# An antibody Fv against a Burkholderia pseudomallei AMP-binding enzyme

Target sequence, possibly a single domain of the enzyme: ICGFRIELGEIEAQLAKVAGVRETVVLARDSGSPAGEKRLVAYYTGNADVAALREQATRHLPAYMVPSAYVRLDAWPLTPN

Starting heavy and light variable domains: VH: EVQLQQSGAELVKPGASVKLSCKASGYTFPVYTVHWVKQRPGRGLEWIGRILSLRSGVKYNLKFKSKATLTVDKPSSTAYMQLSSLTSEDSAVYYCARQDYEEGSQSMYWGQGTTLTVSS VL: QAVVTQESALTTSPGETVTLTCRSSTGAVTTDNFANWVQEKPRHLFTGLIGGTSNRTPGVPARFSGSLIGNKAALTITGAQTEDEAIYFCALLINDRWVFGGGTKLTVL

Here is the predicted structure of the unmutated complex.
């Protein structure tokens, strides 16, 4: 779990390198499986292409760190921080 | 399916404040935005603002920045809008609309509306 | 300030295809505007139809589709039905703020 949080920041850093990404947050979520398995979902703002996000993650991260879904937000997270 | 239940109608005097609520029930997703919308007869729909469940992401229509304050209570899935310094121009039906950001879908659900009457 | 413009009224007949449009005063509508379409029926019944330009809300009939046509967002009803008589609003995200159009009253005769 602690290692997973550290790895989430690494995933976010890789996704932030893709052209068009402004902000990104990666969360571990229930997969909807009866077994209660977790999966990674990337949320991002900006106009980046999902294919480019997946390619960036696949090329630079271990397979278990590649988000299974990429969701573009139509709302900016609070940015005063 | 998400259902949005808004608080009941309000009759208030000018100068008062009111806090309207919007509770989501059914299957709810933890990453979401709640929008608030004003409807007056003949005036169409006006977007008041929205609040994002990730961080404290509040954005207002500039017209409503001094009128409305948006908050959310994440554990109860309840969004709130406080309207201050009420005048007759604030008499309207107010809606909440919730977008859940579940992967592969763009779902937008609307509440039933709350009628606010500001009467001298 | 940005203005979003819709046809004020349209008339169609059952079984016909009708397209409602949504234009921005600030330029061409793109997927960055996340066009949303909402239907208003009597007694303030609002139903979200389309979000993010083309994504249908679950439970919305398949005859409703969203797209971009000629620098505008568009809502197309393929095979209109009498219960589709309603007011249709679009909303566009412009400069991180949502702007509603004036609404289109669709009459189905």
């Amino acid at each position: 779990i602690c290692g997973f949080r550290i790895e989430l920041g690494e995933i976010e850093a890789q996704l932030a390198k893709v052209a068009g990404v402004r902000e990104t947050v990666v969360l571990a979520r229930d997969s909807g499986s009866p077994a209660g398995e977790k999966r990674l979902v990337a949320y991002y703002t900006g106009n980046a292409d999902v294919a480019a996000l997946r390619e960036q993650a696949t090329r630079h991260l271990p397979a278990y760190m590649v988000p299974s879904a990429y969701v573009r937000l139509d709302a900016w997270p609070l940015t005063p921080n | 399916e998400v259902q949005l239940q808004q608080s009941g109608a309000e009759l208030v005097k000018p100068g008062a404040s009111v806090k309207l609520s919007c509770k989501a029930s059914g299957y709810t997703f933890p990453v979401y935005t709640v929008h608030w919308v004003k409807q007056r007869p003949g005036r169409g729909l006006e977007w008041i603002g929205r609040i994002l469940s990730l961080r404290s992401g509040v954005k207002y229509n500039l017209k409503f920045k001094s009128k409305a304050t948006l908050t959310v209570d994440k554990p109860s899935s309840t969004a709130y809008m406080q309207l201050s310094s009420l005048t007759s121009e604030d008499s309207a039906v107010y809606y909440c609309a919730r977008q859940d950001y579940e992967e592969g879908s763009q779902s937008m659900y609307w509440g039933q509306g709350t009628t606010l009457t500001v009467s001298s | 300030q940005a203005v979003v413009t819709q046809e004020s009224a349209l008339t169609t007949s059952p079984g016909e295809t009708v397209t409602l449009t949504c234009r921005s005063s600030t330029g061409a509508v793109t997927t960055d505007n996340f066009a949303n379409w909402v239907q208003e029926k009597p007694r303030h019944l609002f139903t979200g139809l389309i979000g993010g330009t083309s994504n249908r809300t679950p439970g919305v009939p398949a005859r409703f589709s969203g797209s971009l046509i000629g620098n505008k967002a568009a809502l197309t009803i393929t095979g209109a039905q009498t219960e589709d008589e309603a007011i249709y609003f679009c909303a566009l995200l412009i400069n991180d703020r949502w702007v509603f159009g004036g609404g289109t009253k669709l009459t189905v005769l």

The site combined strands of the target, bearing R29, R39, Y43, A69 and R72, with a loop running from L73 to L78. At the start, the heavy chain reached across both the strands and the loop, while the light chain gathered around target R72, L73 and D74. Binder residues are labelled heavy or light and numbered sequentially along each chain, not by an antibody scheme.

Each round made one replacement in the parent, the best design up to that point. All structures and changes in binding were computed, not measured.

## CDR-H3 and the light chain loops

Round 1 tried heavy E103W, replacing a CDR-H3 glutamate that formed a salt bridge with target R39 and rested against A69. The replacement pushed predicted binding sharply downward, and the parent was kept. The variant could not be placed reliably on the target. Tryptophan probably cost the charge pairing while adding bulk that was hard to accommodate.

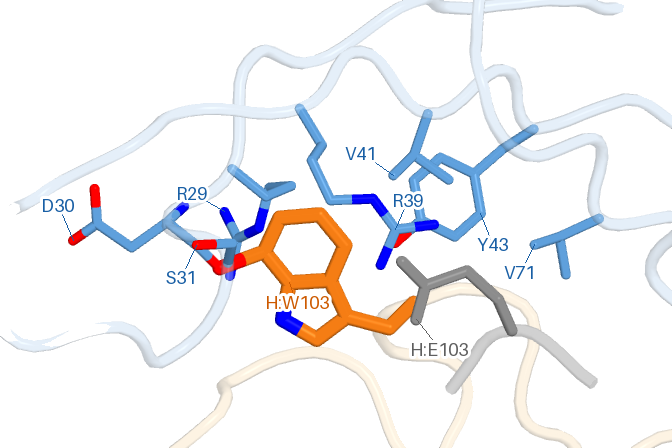
Heavy E103W, with the old side chain in gray, the new one in orange, and target residues including R29, R39 and Y43 in blue. The close-ups each come from a single predicted structure, whose polar contacts are dashed; a bond that most other predictions lack is treated as absent in the text.

Round 2 made light F34I in CDR-L1, where the phenylalanine lay against target R72, L73 and D74. The modelling suggested much looser binding than the parent's. No dependable pose emerged, but a branched aliphatic side chain may have been a poor substitute for a flat ring along this stretch.

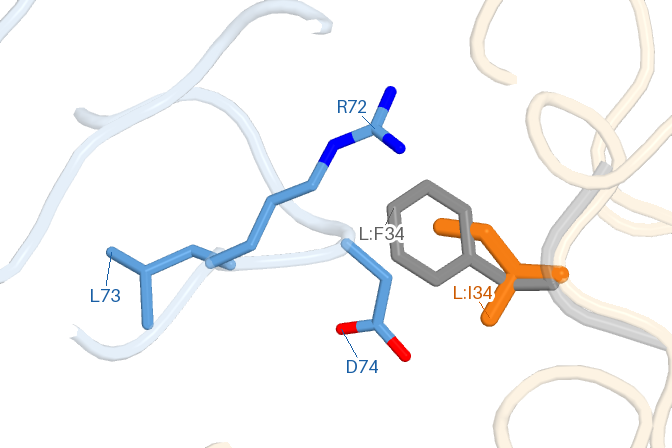
Light F34I, laid onto the parent's pose beside target R72, L73 and D74.

Round 3, light F34Y, added a hydroxyl to the same ring over target R72 to D74. For predicted binding, it was very harmful. The binder's placement was again uncertain, leaving no contacts to interpret, though aromatic character alone was apparently not enough.

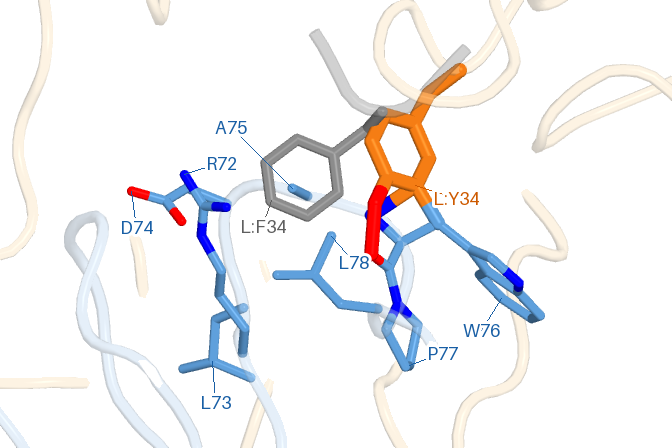
Light F34Y with the target segment from R72 to L78.

Round 4 tried light D96T in CDR-L3, where the aspartate only grazed target W76. Predicted binding went essentially nowhere, and the replacement was not kept. The threonine settled against W76, and heavy L54 met target V25, but these added contacts brought no clear benefit.

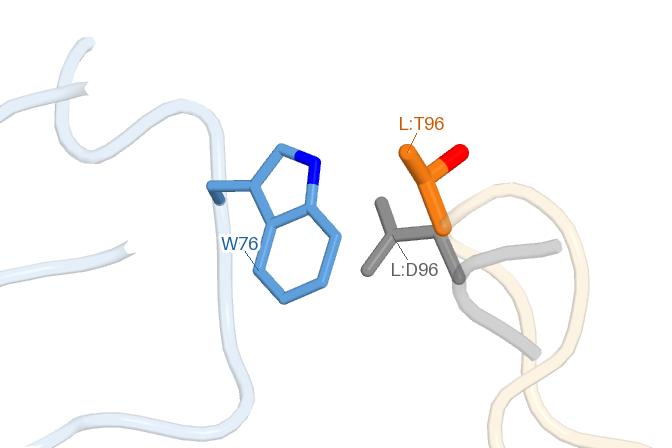
Light D96T beside target W76.

Round 5 made light F34V, exchanging the ring that covered target R72, L73 and D74 for a short, branched side chain. The calculation indicated far weaker binding than the parent's and yielded no trustworthy pose. Like isoleucine, valine probably lacked the reach and flat face of phenylalanine. The starting design remained the parent.

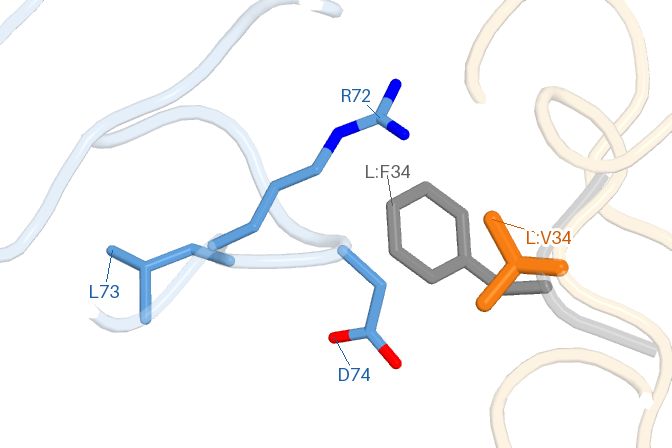
Light F34V, superimposed on the parent's pose with target R72, L73 and D74.

## Target R29 and the stretch from R72 to P77

Round 6 tried heavy F29S in CDR-H1, where the phenylalanine leaned on target R29. This was beneficial for predicted binding, and the variant became the parent. The serine hardly reached R29, but heavy Y27 gained a hydrogen bond to that arginine and heavy E102 formed a salt bridge with it. Removing the ring may have given polar partners access to the charged group.

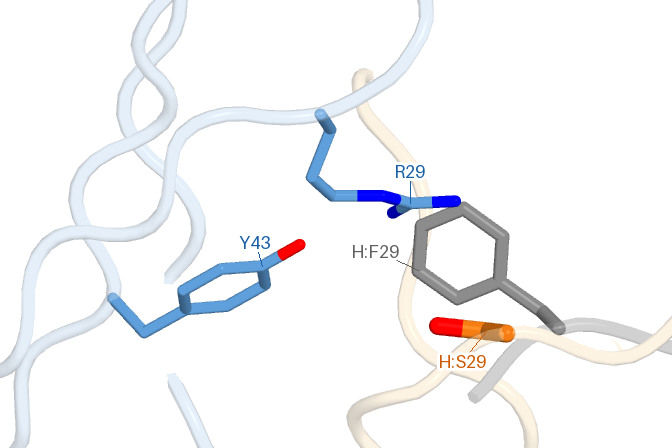
Heavy F29S with target R29 and Y43.

Round 7 made light T31Y at a CDR-L1 threonine that brushed target R72. Computed binding stayed about level, so the parent stood. The tyrosine found no lasting contact, and the hydrogen bond from heavy Y27 to target R29 disappeared. The larger side chain seemed to add no useful surface.

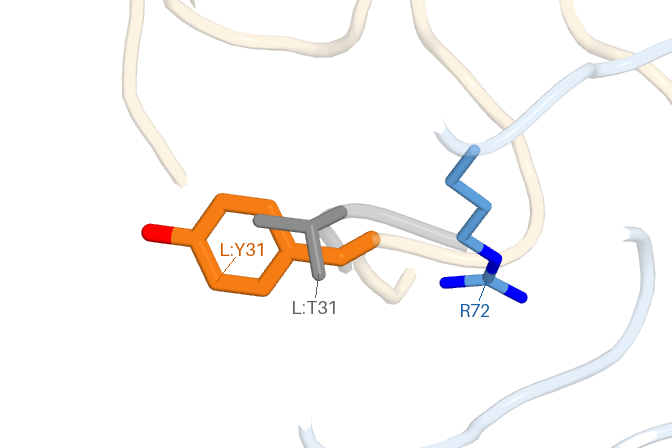
Light T31Y near target R72.

Round 8, heavy L52G, removed a CDR-H2 side chain that sat against target A75 and P77. The modelled complex suggested looser binding, and leucine was retained. Glycine made no persistent contact, and the heavy Y27 hydrogen bond was again absent. The likelier cost was the lost nonpolar packing against alanine and proline, perhaps with added loop flexibility.

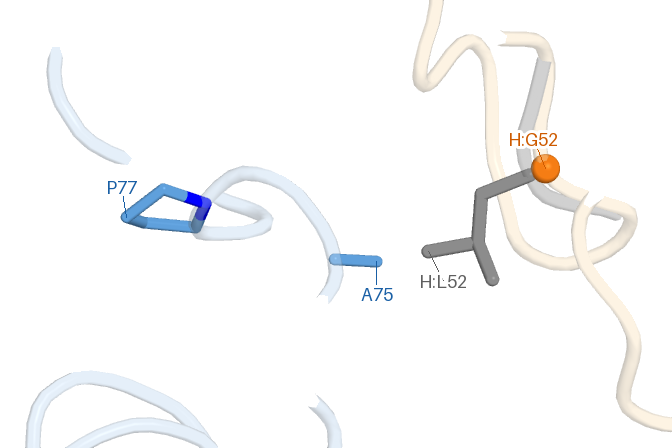
Heavy L52G opposite target A75 and P77.

Round 9 tried light L93V, shortening a CDR-L3 leucine that touched target D74. For predicted binding it was inconsequential, and it was not carried forward. Valine only skimmed D74, light W98 lost its contact there, and heavy Y27 lost its bond to target R29. These particular contacts apparently contributed little.

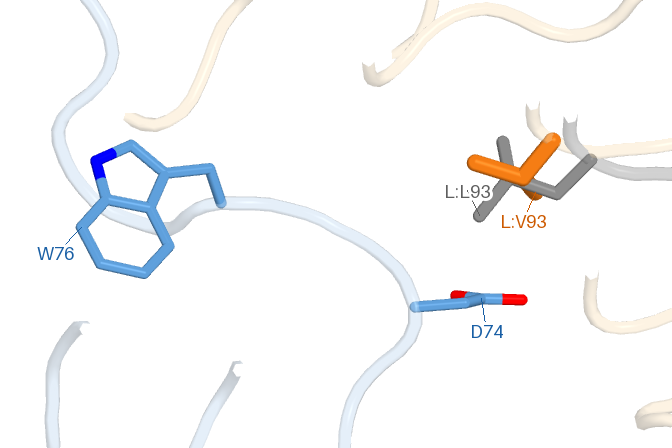
Light L93V with target D74 and W76.

Round 10 made light D96Y at the aspartate on the fringe of target W76. Expected binding hardly moved, and the parent was unchanged. The tyrosine lay against W76 and hydrogen-bonded to target R22, while the heavy Y27 bond dropped out. As with threonine, more contact at this position did not translate into a predicted gain.

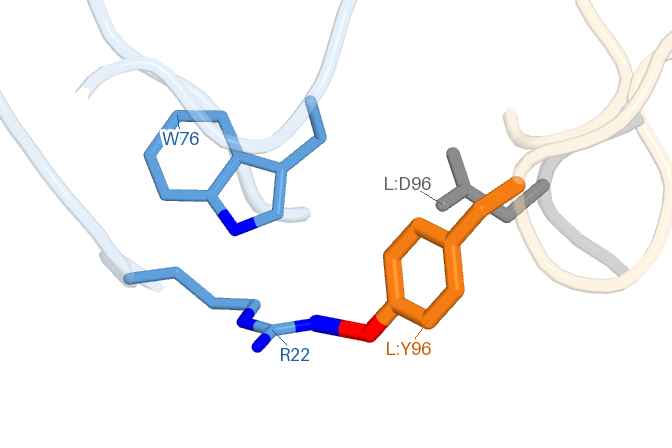
Light D96Y with target R22 and W76.

## Target D74 and the heavy chain loops

Round 11 tried heavy Q99K in CDR-H3, where the glutamine hydrogen-bonded to target D74. The model pointed to tighter binding, and this variant, which also carried heavy F29S, became the parent. Lysine formed a salt bridge with D74, probably a better match for the carboxylate than a neutral amide. The gain came despite the loss of the heavy Y27 bond to target R29, further evidence that this bond was dispensable.

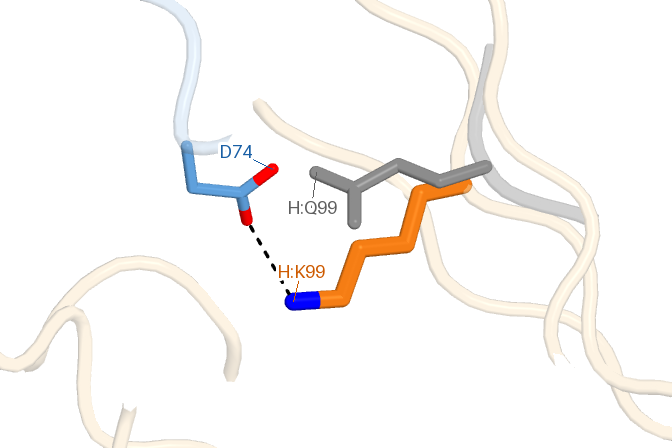
Heavy Q99K beside target D74.

Round 12 made light F34S, replacing the ring that spanned target R72, L73 and D74. It was harmful to predicted binding and was set aside. Serine touched D74 and hydrogen-bonded to it, but no longer reached R72 or L73. A local polar bond seemingly could not repay the loss of broad packing.

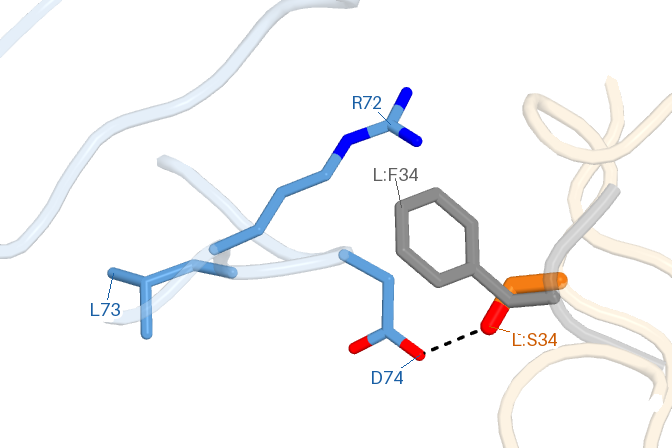
Light F34S with target R72, L73 and D74.

Round 13 tried heavy E103M. In this parent, the glutamate rested on target A69 without its earlier salt bridge. The replacement drove computed binding downward, so glutamate stayed. Methionine lay against target R39 instead of A69. Taken with the tryptophan result, this suggested that an acidic side chain suited the neighbourhood of R39 better than a hydrophobic one, even without a steady ion pair.

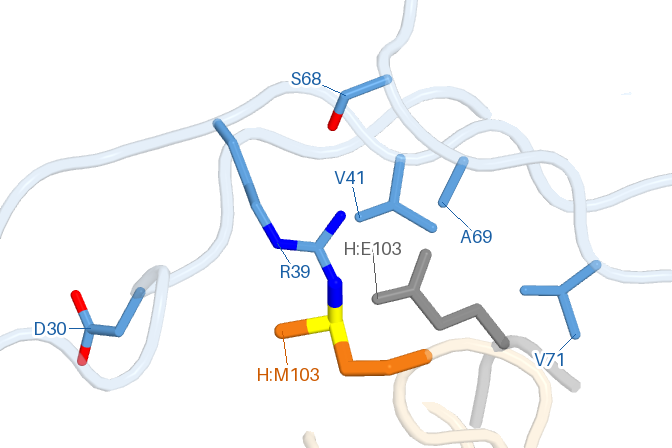
Heavy E103M among target residues including R39, V41 and A69.

Round 14 made heavy S56N at a CDR-H2 serine with no stable target contact. The modelled complex suggested tighter binding than the parent's, and the replacement was carried forward. Asparagine made no stable contact either, and light F34 ceased to touch target L73. The contacts did not explain this improvement.

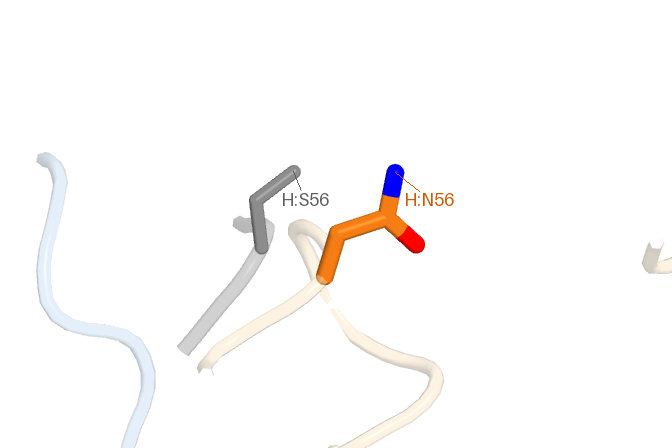
Heavy S56N, with no target residue near enough to be drawn.

## The light chain opposite target R72 and D74

Round 15 tried light F34Y in the new parent, where the phenylalanine contacted target R72 and D74. The effect on predicted binding was harmful, and the parent was kept. Tyrosine preserved both contacts and added hydrogen bonds to R72 and the backbone of target L73, while heavy Q106 bonded to the R72 backbone. Stripping water from the hydroxyl, or making room for it, may have cost more than those bonds returned.

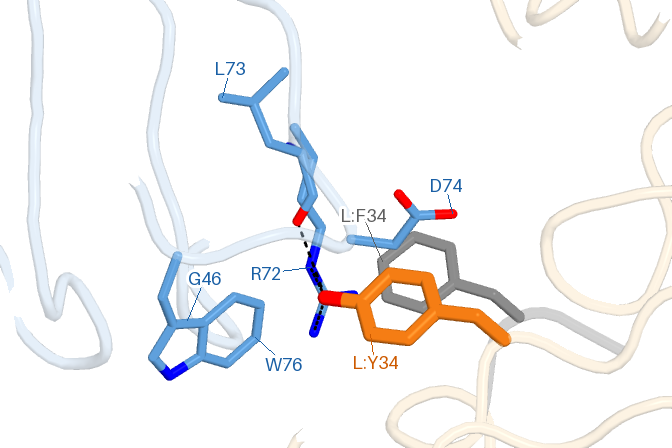
Light F34Y with target residues including R72, L73 and D74.

Round 16 made light F34L at the same ring against target R72 and D74. Predicted binding fell, and phenylalanine stayed. Leucine touched only D74, and light W98 lost its contact with that residue. Heavy L52 shifted from target W76 and P77 to L78, while heavy R55 gained L78 and T79. The phenyl ring may therefore have helped set the position of both binder chains along the loop.

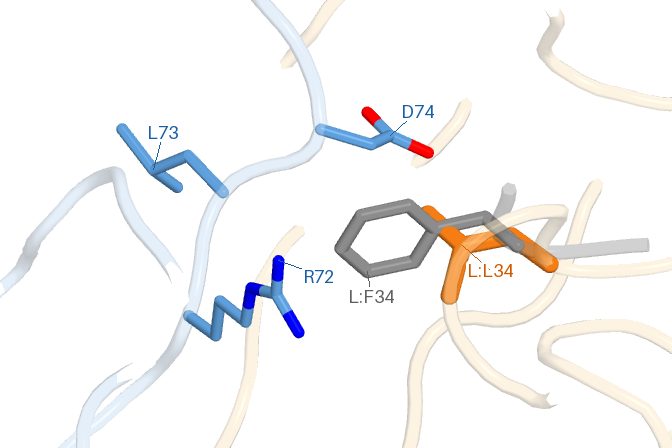
Light F34L beside target R72, L73 and D74.

Round 17 tried light L93D at the leucine adjoining target D74. The computed complex indicated looser binding, and the replacement was dropped. The new carboxylate sat close to that of D74. Light W98 lost contact with D74 and heavy L52 with target W76, although light D96 now reached W76. Since valine had been tolerated here, charge repulsion was a likelier cause than reduced size.

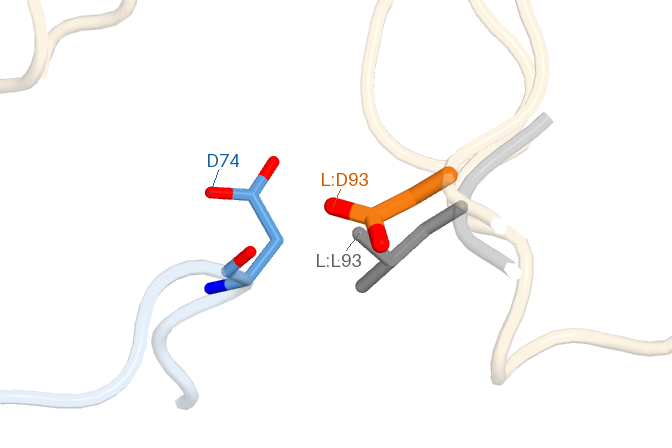
Light L93D next to target D74.

## The whole interface

The best design came from round 14 and carried heavy F29S, S56N and Q99K, with the light chain unchanged. Its predicted binding was far better than that of the starting design, and its interface was modelled with confidence.

Final sequences: VH: EVQLQQSGAELVKPGASVKLSCKASGYTSPVYTVHWVKQRPGRGLEWIGRILSLRNGVKYNLKFKSKATLTVDKPSSTAYMQLSSLTSEDSAVYYCARKDYEEGSQSMYWGQGTTLTVSS VL: QAVVTQESALTTSPGETVTLTCRSSTGAVTTDNFANWVQEKPRHLFTGLIGGTSNRTPGVPARFSGSLIGNKAALTITGAQTEDEAIYFCALLINDRWVFGGGTKLTVL

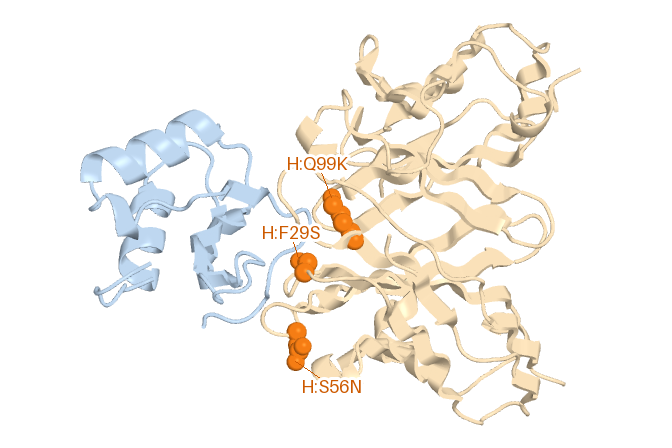
The final complex, with the target in pale blue, the binder in pale orange, and side chains that differ from the start as orange spheres.

The predictions favored a binder organized around target D74, with a positive side chain at heavy 99 to pair with it and heavy Y101 supplying a hydrogen bond. Beside them, light 34 needed phenylalanine, which outperformed the aliphatic, small polar and hydroxylated aromatic alternatives tried. Light 93 accepted leucine or valine, and heavy 52 did better with a hydrophobic side chain against target A75 to P77.

Around the target's arginines, the predictions favored acidic and polar residues: glutamate at heavy 103 near R39, and a small serine at heavy 29, with heavy E102 pairing with R29. Asparagine was preferred at heavy 56 for no evident structural reason. Light D32 paired with target R72, and heavy R50, L54 and R55 lined the target loop, but like heavy Y101 these were never varied.

The changes to avoid, by these predictions, were a negative charge at light 93 beside target D74, hydrophobic replacements at heavy 103, removal of the heavy 52 side chain and alteration of the light 34 ring. Extra contacts alone were a poor guide, bringing no predicted gain at light 96 and accompanying a predicted loss with tyrosine at light 34.